Edits to an antibody Fv against an ArsR family transcriptional regulator

The target was an ArsR family transcriptional regulator from a Bacteroidota bacterium.

Target sequence: METNFAIQIKNPTKRAIIRYLKKHKTSYLGEILKSLSLSYSKGYKYMEELKSEGLVENRLSPPKYNLVE

Starting Fv, numbered sequentially along each chain: VH: QVQLQQSGPGLVKPSQTLSLTCGISGDSISSGYVLYNWLRQSPSRGLEWLGRTDVSSSEPNDYAVSMKSRITINPDTSRNQFSLQLNSVTPEDTAVYYCARMGEGFSGGSPFLIEVWGRGTLVTVSS VL: QSVLTQPPSASGTPGQRVTISCSGSSSNVGRFYVNWYQQVPGKPPKLLIYYSNLRPSGVSDRFSGSKSGTSASLAISGLQSEDEADYYCEALDSSLDSNVFGGGTKLTVL

Computed backbone of the complex, before any changes:
């Protein structure tokens, strides 16, 4: 299911984020940025876009990102 | 504990370059998951974020859109410090300038938080 | 002309609850977490609230934050004279690719 979502997403950075979270389960923003060589502003923007699209969430406290089921 | 020590001249003439340096103690500028910022504060505009650098990233620095044409932030890993250069200053650039560390917060596994600030440097741009 | 809008002042008496608002837009507060800073005169800002509603270690539970839509709020319960300071909200803005701040609120304890 998650592999199919990554394939359907056209933006290569968003696909890389999805694949990263599939492998790592949960991750802080900083870990994602460094692993994928993303700048803070763009990376944070992508994560919030994925969240608004229903593909990731960060409901833990303190928040870590994970794929939505 | 991480501390930031700012230095640089407090008076700069119009049209010249404002130059400030921020020294880092208690951590390496090269440590991962940490970003170093410059901000400023004036009575007329309040707090403004100017830009940030990440030594571990190959991406260009992030600069405020309004500042991009005039600003440079340079890390110096050998001296464990980073600098601000702001070209072609006018009196509207008069402000207290802060360097700040954005990285792991008080909780482990932290989000990016601006928790450690320098003391501030008042820079007056005047003839 | 700050990107985020805060009232320029607020006041209360010791023991009261005071709130400070922060109004943004869909490109900032509506999309990203809000942080709050306390600034005592002559000192740099100090992080007070992060991720809209969490407190750093060492910050009193009298301080709380909330966010709804494109607005955020800082609440201070059991007001004390030491709370007299300037308070700023901050968020990332996707249109400006920048951290943006409110204009600040000067809190006076009467």
């Amino acid at each position: 299911m998650e592999t199919n979502f990554a394939i359907q997403i056209k933006n290569p950075t968003k696909r890389a984020i999805i694949r990263y979270l599939k492998k790592h389960k949960t991750s802080y923003l900083g870990e994602i940025l460094k692993s994928l060589s993303l700048s803070y502003s763009k990376g944070y923007k992508y994560m919030e876009e994925l969240k608004s699209e229903g593909l990731v969430e960060n409901r833990l406290s303190p928040p870590k990102y994970n794929l939505v089921e | 504990q991480v501390q930031l020590q700012q230095s640089g001249p407090g008076l700069v003439k119009p049209s010249q370059t404002l130059s400030l340096t921020c020294g880092i103690s208690g951590d390496s500028i090269s440590s991962g998951y940490v970003l170093y910022n410059w901000l400023r504060q004036s009575p007329s505009r309040g707090l403004e974020w100017l830009g940030r650098t990440d030594v571990s990233s190959s991406e260009p620095n992030d600069y405020a859109v309004s500042m991009k044409s005039r600003i440079t932030i340079n890390p110096d890993t050998s001296r464990n410090q980073f600098s601000l250069q702001l070209n072609s200053v006018t009196p509207e650039d008069t402000a207290v300038y802060y360097c700040a560390r954005m990285g792991e917060g008080f909780s482990g596994g932290s989000p990016f938080l601006i928790e450690v600030w320098g003391r501030g440097t008042l820079v007056t741009v005047s003839s | 002309q700050s990107v985020l809008t805060q009232p320029p002042s607020a006041s209360g008496t010791p023991g009261q609850r005071v709130t400070i608002s922060c109004s943004g837009s869909s490109s900032n507060v509506g999309r990203f977490y809000v942080n709050w800073y306390q600034q005592v005169p002559g000192k740099p800002p100090k992080l007070l609230i992060y991720y809209s509603n969490l407190r750093p270690s060492g910050v009193s539970d009298r301080f709380s934050g909330s966010k709804s839509g494109t607005s955020a709020s800082l609440a201070i319960s059991g007001l004390q004279s030491e709370d007299e300071a300037d308070y700023y909200c901050e968020a990332l803005d996707s249109s400006l690719d920048s951290n943006v701040f409110g204009g600040g609120t000067k809190l006076t304890v009467l």

All structures and binding effects described here were predicted by computation, and none was measured in a laboratory.

Step 1. The edit was L:Y33R, and the resulting Fv was predicted to bind more loosely than the running best, the starting design. (H: and L: mark the binder's heavy and light chains; unprefixed residues are the target's.) An aromatic ring in CDR-L1 gave way to a flexible, positive side chain. Neither version could be placed reliably on the target, so no contact explained the difference. The edit was dropped.

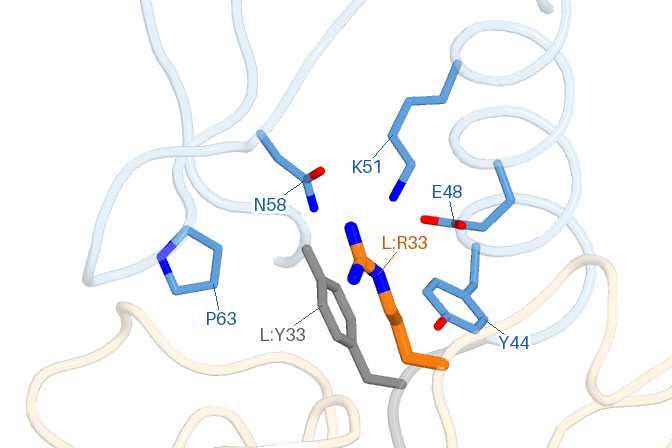
L:Y33R near target Y44, E48 and K51, with the old side chain in gray, the new one in orange and the target's residues in blue. Throughout, dashed lines are the polar contacts of just the one model drawn; a bond that most other predictions lack is treated as absent in the text.

Step 2. The L:Y33H variant's predicted grip was looser than that of the start. Histidine preserved a ring at this position, though a smaller, more polar one. The binding mode again stayed uncertain, leaving the cause open, and the tyrosine was retained.

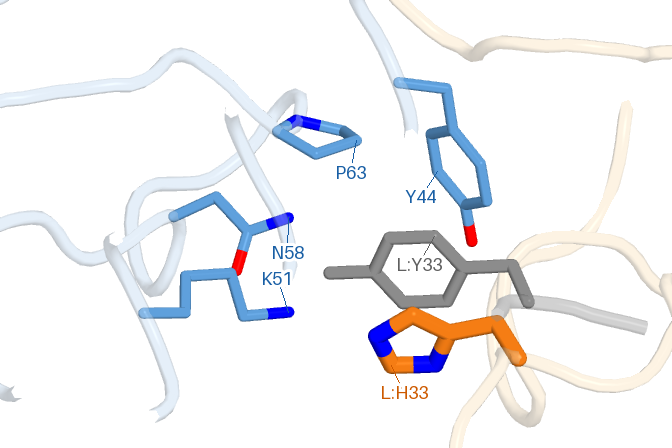
L:Y33H with target Y44, K51, N58 and P63.

Step 3. For L:R31K + L:Y33R, the computed change in binding was a decrease. Exchanging one positive residue for another nearby in CDR-L1 did not rescue the arginine from step 1. There was still no dependable pose to interpret, and neither edit was kept.

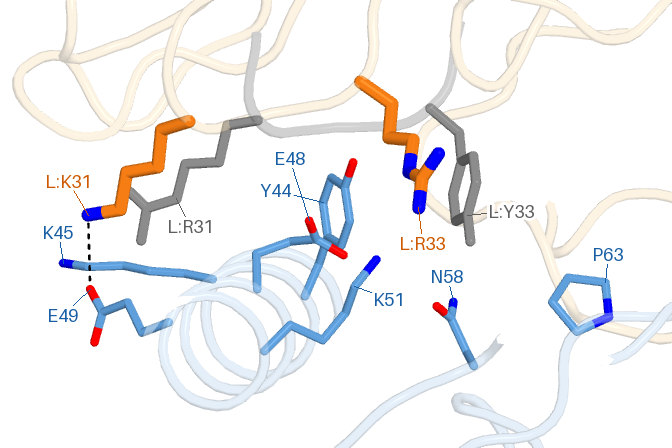
L:R31K + L:Y33R with target residues including Y44, K45, E48 and K51.

Step 4. With H:D54Y + L:R31S, predicted affinity climbed, and a credible pose emerged. In CDR-H2, H:Y54 lay against S39 and Y40 and hydrogen-bonded to the Y40 backbone, where a loop runs into a helix. In CDR-L1, L:S31 only grazed E48. The tyrosine's broad ring and hydroxyl offered a plausible anchor, although removing the long arginine may also have helped. The pair became the running best.

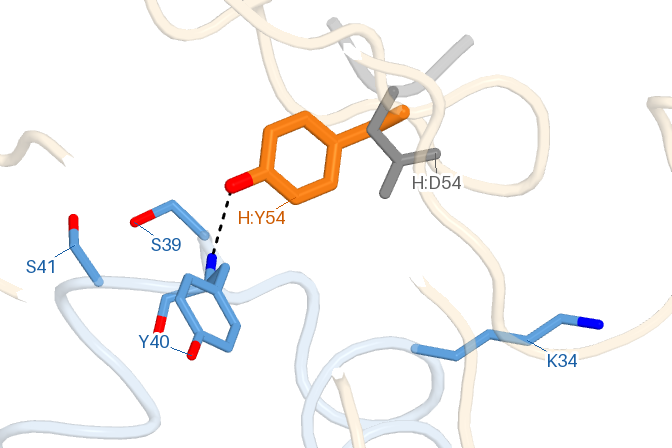
H:D54Y with target K34, S39, Y40 and S41.

Step 5. The H:V55D + L:L92F change increased the modelled affinity. H:V55 in CDR-H2 had made no lasting contact, whereas the aspartate formed a salt bridge with K34. In CDR-L3, L:F92 kept the leucine's packing on S41 and Y44 and extended it to K45.

Elsewhere, framework residue H:D62 gained a hydrogen bond to the Y40 backbone, the L:S94 backbone bonded to K45, and L:D97 formed a salt bridge with that lysine. Both charge pairing and fuller coverage of the helix could have contributed. Both edits were carried forward.

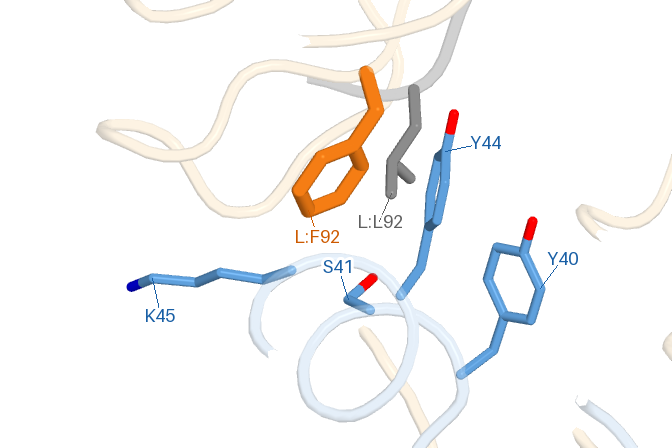
L:L92F with target Y40, S41, Y44 and K45.

Step 6. The edit was H:P111F, and it gave a tighter predicted binder than the running best. The CDR-H3 proline had rested on Y44, while the phenylalanine lay on P62 and P63, whose rings suit an aromatic partner. H:G108 and H:G109 gained backbone-to-backbone hydrogen bonds with E31 and G30, respectively, and H:S110 settled against Y28. Removing the proline's constraint may have let the loop refit, so the benefit need not have come from the new ring alone. The edit was kept.

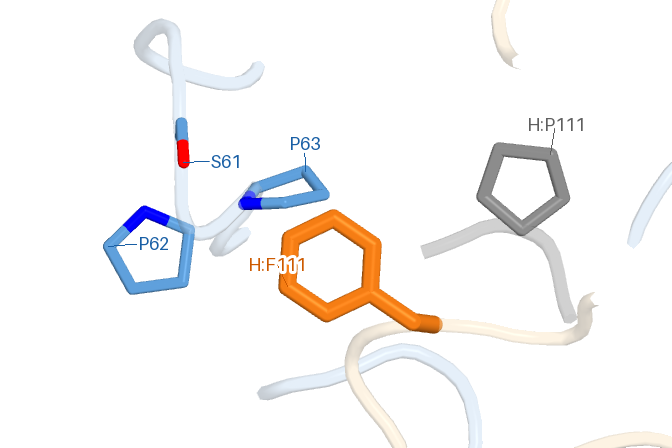
H:P111F with target S61, P62 and P63, the old binder laid onto the new pose.

Step 7. The H:Y54E + H:G109R + H:F111L variant's modelled grip was looser than before. H:Y54 had by then been packing on L33; the glutamate instead met S39 and bonded to the Y40 backbone. H:R109 traded the glycine's backbone bond with G30 for a bond to Y28 and packing on Y28 and P62. H:L111 left the proline pair for Y28.

H:D55 and H:E59 lost their salt bridges to K34, with H:E59 turning to K42. The new contacts apparently did not repay this rearrangement, but no single edit could be blamed. All were dropped.

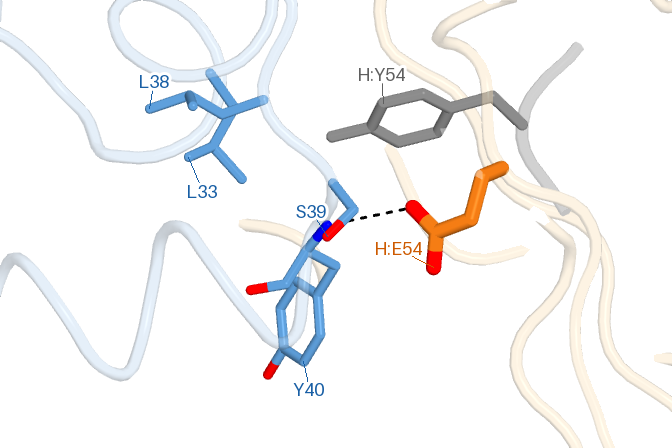
H:Y54E with target L33, L38, S39 and Y40.

Step 8. For H:I29T + H:E59G + L:F32Y, the computed change in binding was an increase. Position H:29 in CDR-H1 had no stable contact in either form, and L:Y32 in CDR-L1 covered Y44, K45 and E48 just as the phenylalanine had. H:G59 gave up the glutamate's salt bridge to K34, and the H:D55 bridge disappeared too.

CDR-H3 exchanged its bonds from H:G108 and H:G109 for bonds from H:E104 to the G30 backbone and H:S110 to the L29 backbone, while H:F106 reached Y28. That refit may have outweighed the lost charge pairs, though its cause was not isolated. This design became the running best.

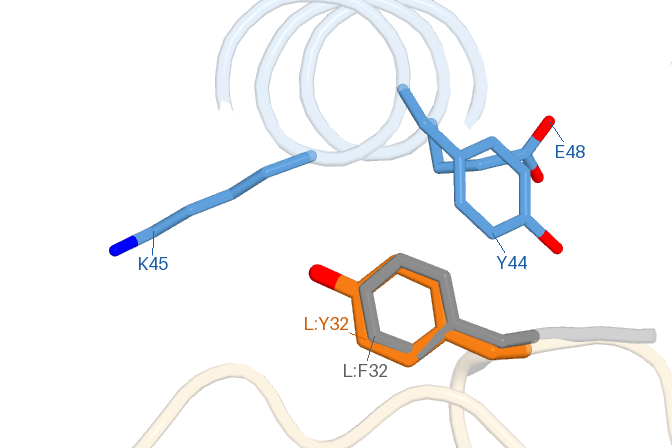
L:F32Y with target Y44, K45 and E48.

Step 9. With H:S56R + L:Y32F, predicted affinity was roughly preserved. Neither serine nor arginine at H:56 in CDR-H2 engaged the target consistently, and L:F32 kept the packing on Y44, K45 and E48, suggesting that the hydroxyl mattered little. H:F106 left Y28 and the H:S110 backbone lost a bond to Y65, at no evident cost. The running best was unchanged.

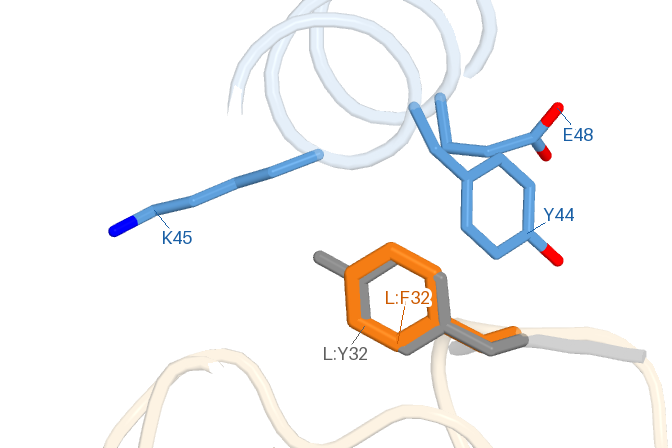
L:Y32F with target Y44, K45 and E48.

Step 10. The H:G108A + H:F112W change, both in CDR-H3, decreased the expected affinity. The glycine had just brushed P63, and the alanine held no contact. H:F112 had nestled against L29, G30, L33 and Y40, but tryptophan retained only G30 and Y40. H:E104 also lost its bond to G30, despite gains by the light chain at K45, N58 and P63. The larger ring may have fitted the hydrophobic patch poorly, or alanine may have restricted the loop. Neither edit was kept.

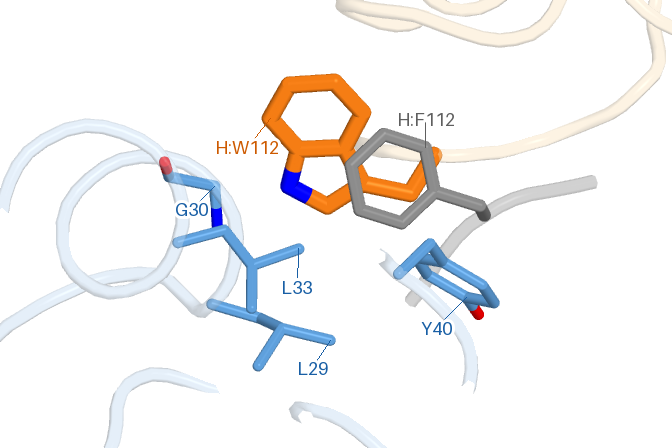
H:F112W with target L29, G30, L33 and Y40.

Step 11. The edits were H:S110R + L:Y32A, and the result was a looser predicted binder than the running best. H:S110 had packed on Y28 and Y65, bonding to the L29 backbone and, through its own backbone, to Y65. Arginine replaced this with packing on Y28 and P62 and a salt bridge to E31.

L:A32 scarcely reached Y44, where the tyrosine had spanned Y44, K45 and E48. L:Y33 and L:Y51 also lost hydrogen bonds to K51 and N58, respectively. The new salt bridge seemed insufficient to offset these losses, and the pair was dropped.

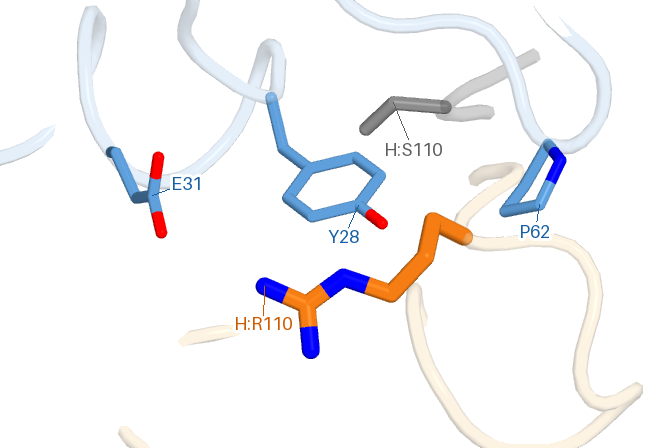
H:S110R with target Y28, E31 and P62, the old binder laid onto the new pose.

Step 12. The H:R52M + L:Y32D variant's predicted grip was far looser than before, and its pose became unreliable. H:R52 in CDR-H2 had packed on Y40 and hydrogen-bonded to S41, a bond methionine is ill suited to replace. Aspartate at L:32 removed the ring lying over Y44 and K45 and put negative charge where E48 had been a neighbour. Either could have been damaging, and both were discarded.

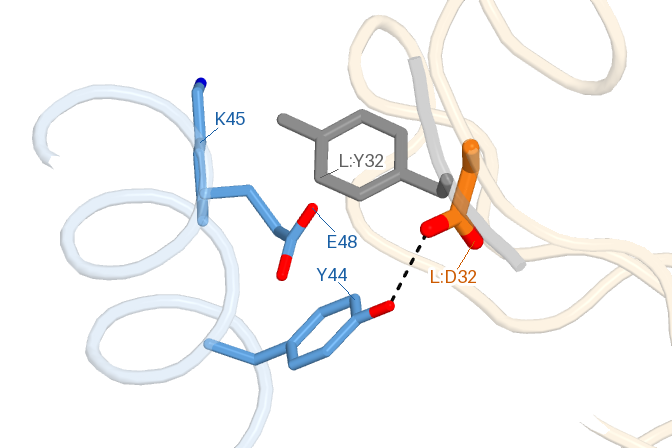
L:Y32D with target Y44, K45 and E48.

Step 13. For H:Y54I + H:F112Y + L:Y32L, the computed change in binding was a decrease. H:I54 lost the hydrogen bond that tyrosine had been making to the L38 backbone. H:Y112 kept L29 and Y40 and bonded to Y40 through its backbone, but lost G30 and L33. L:L32 reached only E48.

CDR-H3 found new bonds to L29, N58 and P63 while losing the H:E104 bond to G30 and packing on Y28. Each edited site had given something up, so the decline may have been shared. None of the edits was kept.

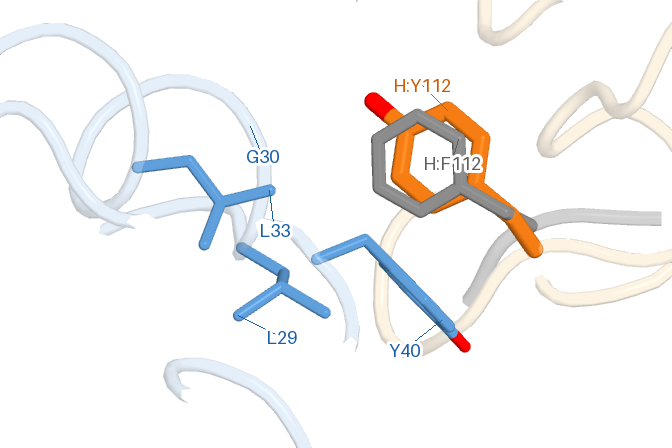
H:F112Y with target L29, G30, L33 and Y40.

Step 14. With H:P60G + L:F92L, predicted affinity fell sharply. H:P60 in CDR-H2 had sat against L38 and S39, whereas glycine only skimmed S39 and probably made the loop more flexible. L:L92 held S41 and Y44 but lost K45, mirroring step 5. H:S110 also lost its bonds to L29 and Y65. Thinner packing in both chains was a plausible cause, and the running best stood.

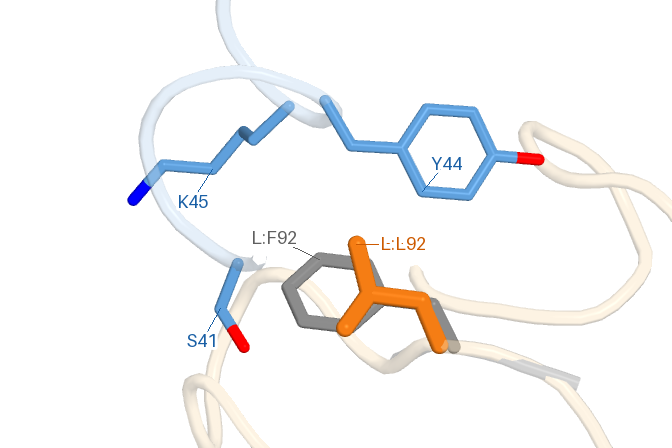
L:F92L with target S41, Y44 and K45.

Step 15. The H:G109V + L:F92D + L:S94D change greatly decreased the modelled affinity and left no trustworthy pose. H:G109 had lightly touched N58 and P63, L:F92 had covered S41, Y44 and K45, and L:S94 had packed on K45. Aspartates near a lysine might look complementary, but they sacrificed an aromatic surface and crowded negative charge near L:D97. Valine may also have strained CDR-H3. All three edits were dropped.

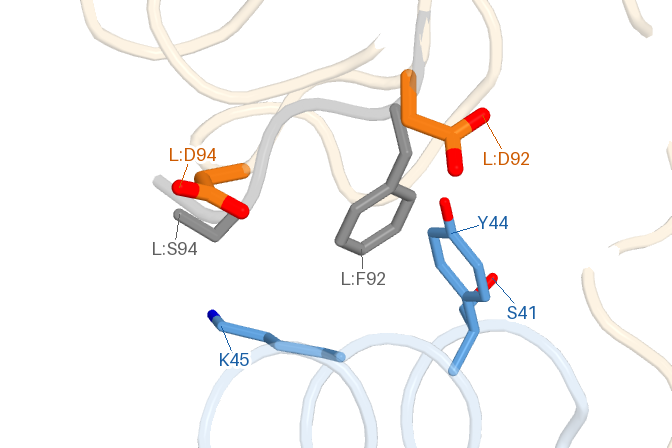
L:F92D + L:S94D with target S41, Y44 and K45.

Step 16. The edit was L:N99T, and the resulting Fv was predicted to bind about as tightly as the running best. This CDR-L3 position had no persistent target contact with either side chain. H:P60 gained packing on S37 and H:S110 lost its bond to Y65, with no clear net effect. The edit was not adopted.

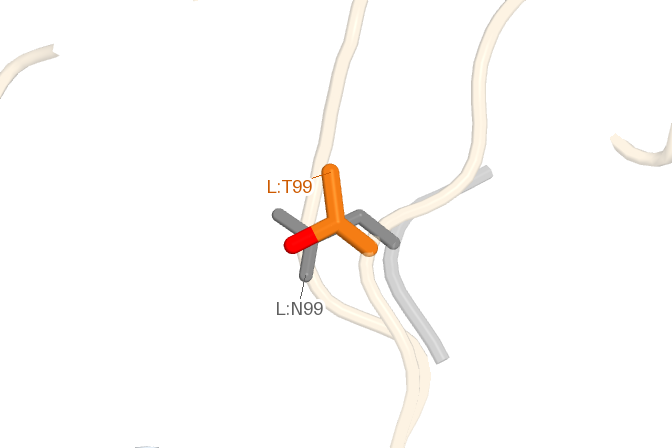
L:N99T, with no target residue close enough to be drawn.

The best design overall came from step 8 and carried H:I29T + H:D54Y + H:V55D + H:E59G + H:P111F + L:R31S + L:F32Y + L:L92F. It was predicted to bind far better than the start, with moderate confidence in its interface.

Final sequences: VH: QVQLQQSGPGLVKPSQTLSLTCGISGDSTSSGYVLYNWLRQSPSRGLEWLGRTYDSSSGPNDYAVSMKSRITINPDTSRNQFSLQLNSVTPEDTAVYYCARMGEGFSGGSFFLIEVWGRGTLVTVSS VL: QSVLTQPPSASGTPGQRVTISCSGSSSNVGSYYVNWYQQVPGKPPKLLIYYSNLRPSGVSDRFSGSKSGTSASLAISGLQSEDEADYYCEAFDSSLDSNVFGGGTKLTVL

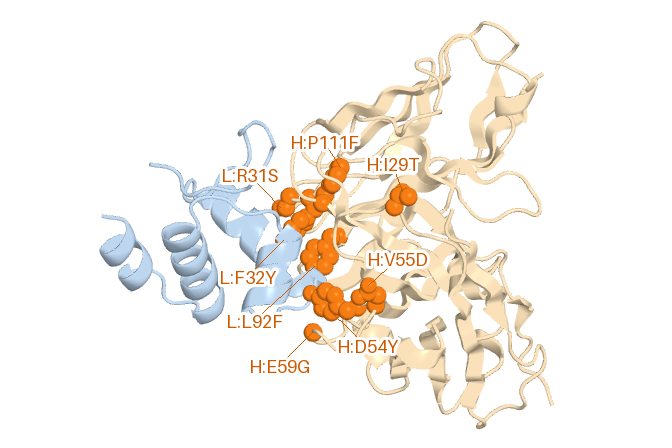
The whole final complex, with the target in pale blue, the binder in pale orange and side chains that differ from the start as orange spheres.

The predictions favored aromatic coverage of the helix face bearing S41, Y44, K45 and E48. That meant phenylalanine at L:92, tyrosine or phenylalanine at L:32, and tyrosine at L:33, which packed on Y44 and bonded to K51. L:D97 supplied a charge partner for K45. Around Y40, they favored phenylalanine at H:112, also reaching L29, G30 and L33, with H:L35 and H:M102 adding hydrophobic packing.

The stretch from L38 to S41 was held by the rigid H:P60 and by hydrogen bonds from H:R52, H:Y54 and H:D62. Near L29 and G30, the favored design used H:E104 and a small, polar H:S110 to bond to the target's backbone. H:P111F was the only edit shown to help on its own, although its proline contacts did not persist after step 8.

The predictions disfavored arginine or histidine at L:33. They also disfavored variants with non-aromatic residues at L:32 or L:92, larger rings at H:112, or replacements for H:R52, H:Y54, H:P60 or H:S110, though these all came in combination with other edits. Salt bridges to K34 appeared dispensable, and adding charge at the expense of close aromatic packing was not predicted to pay.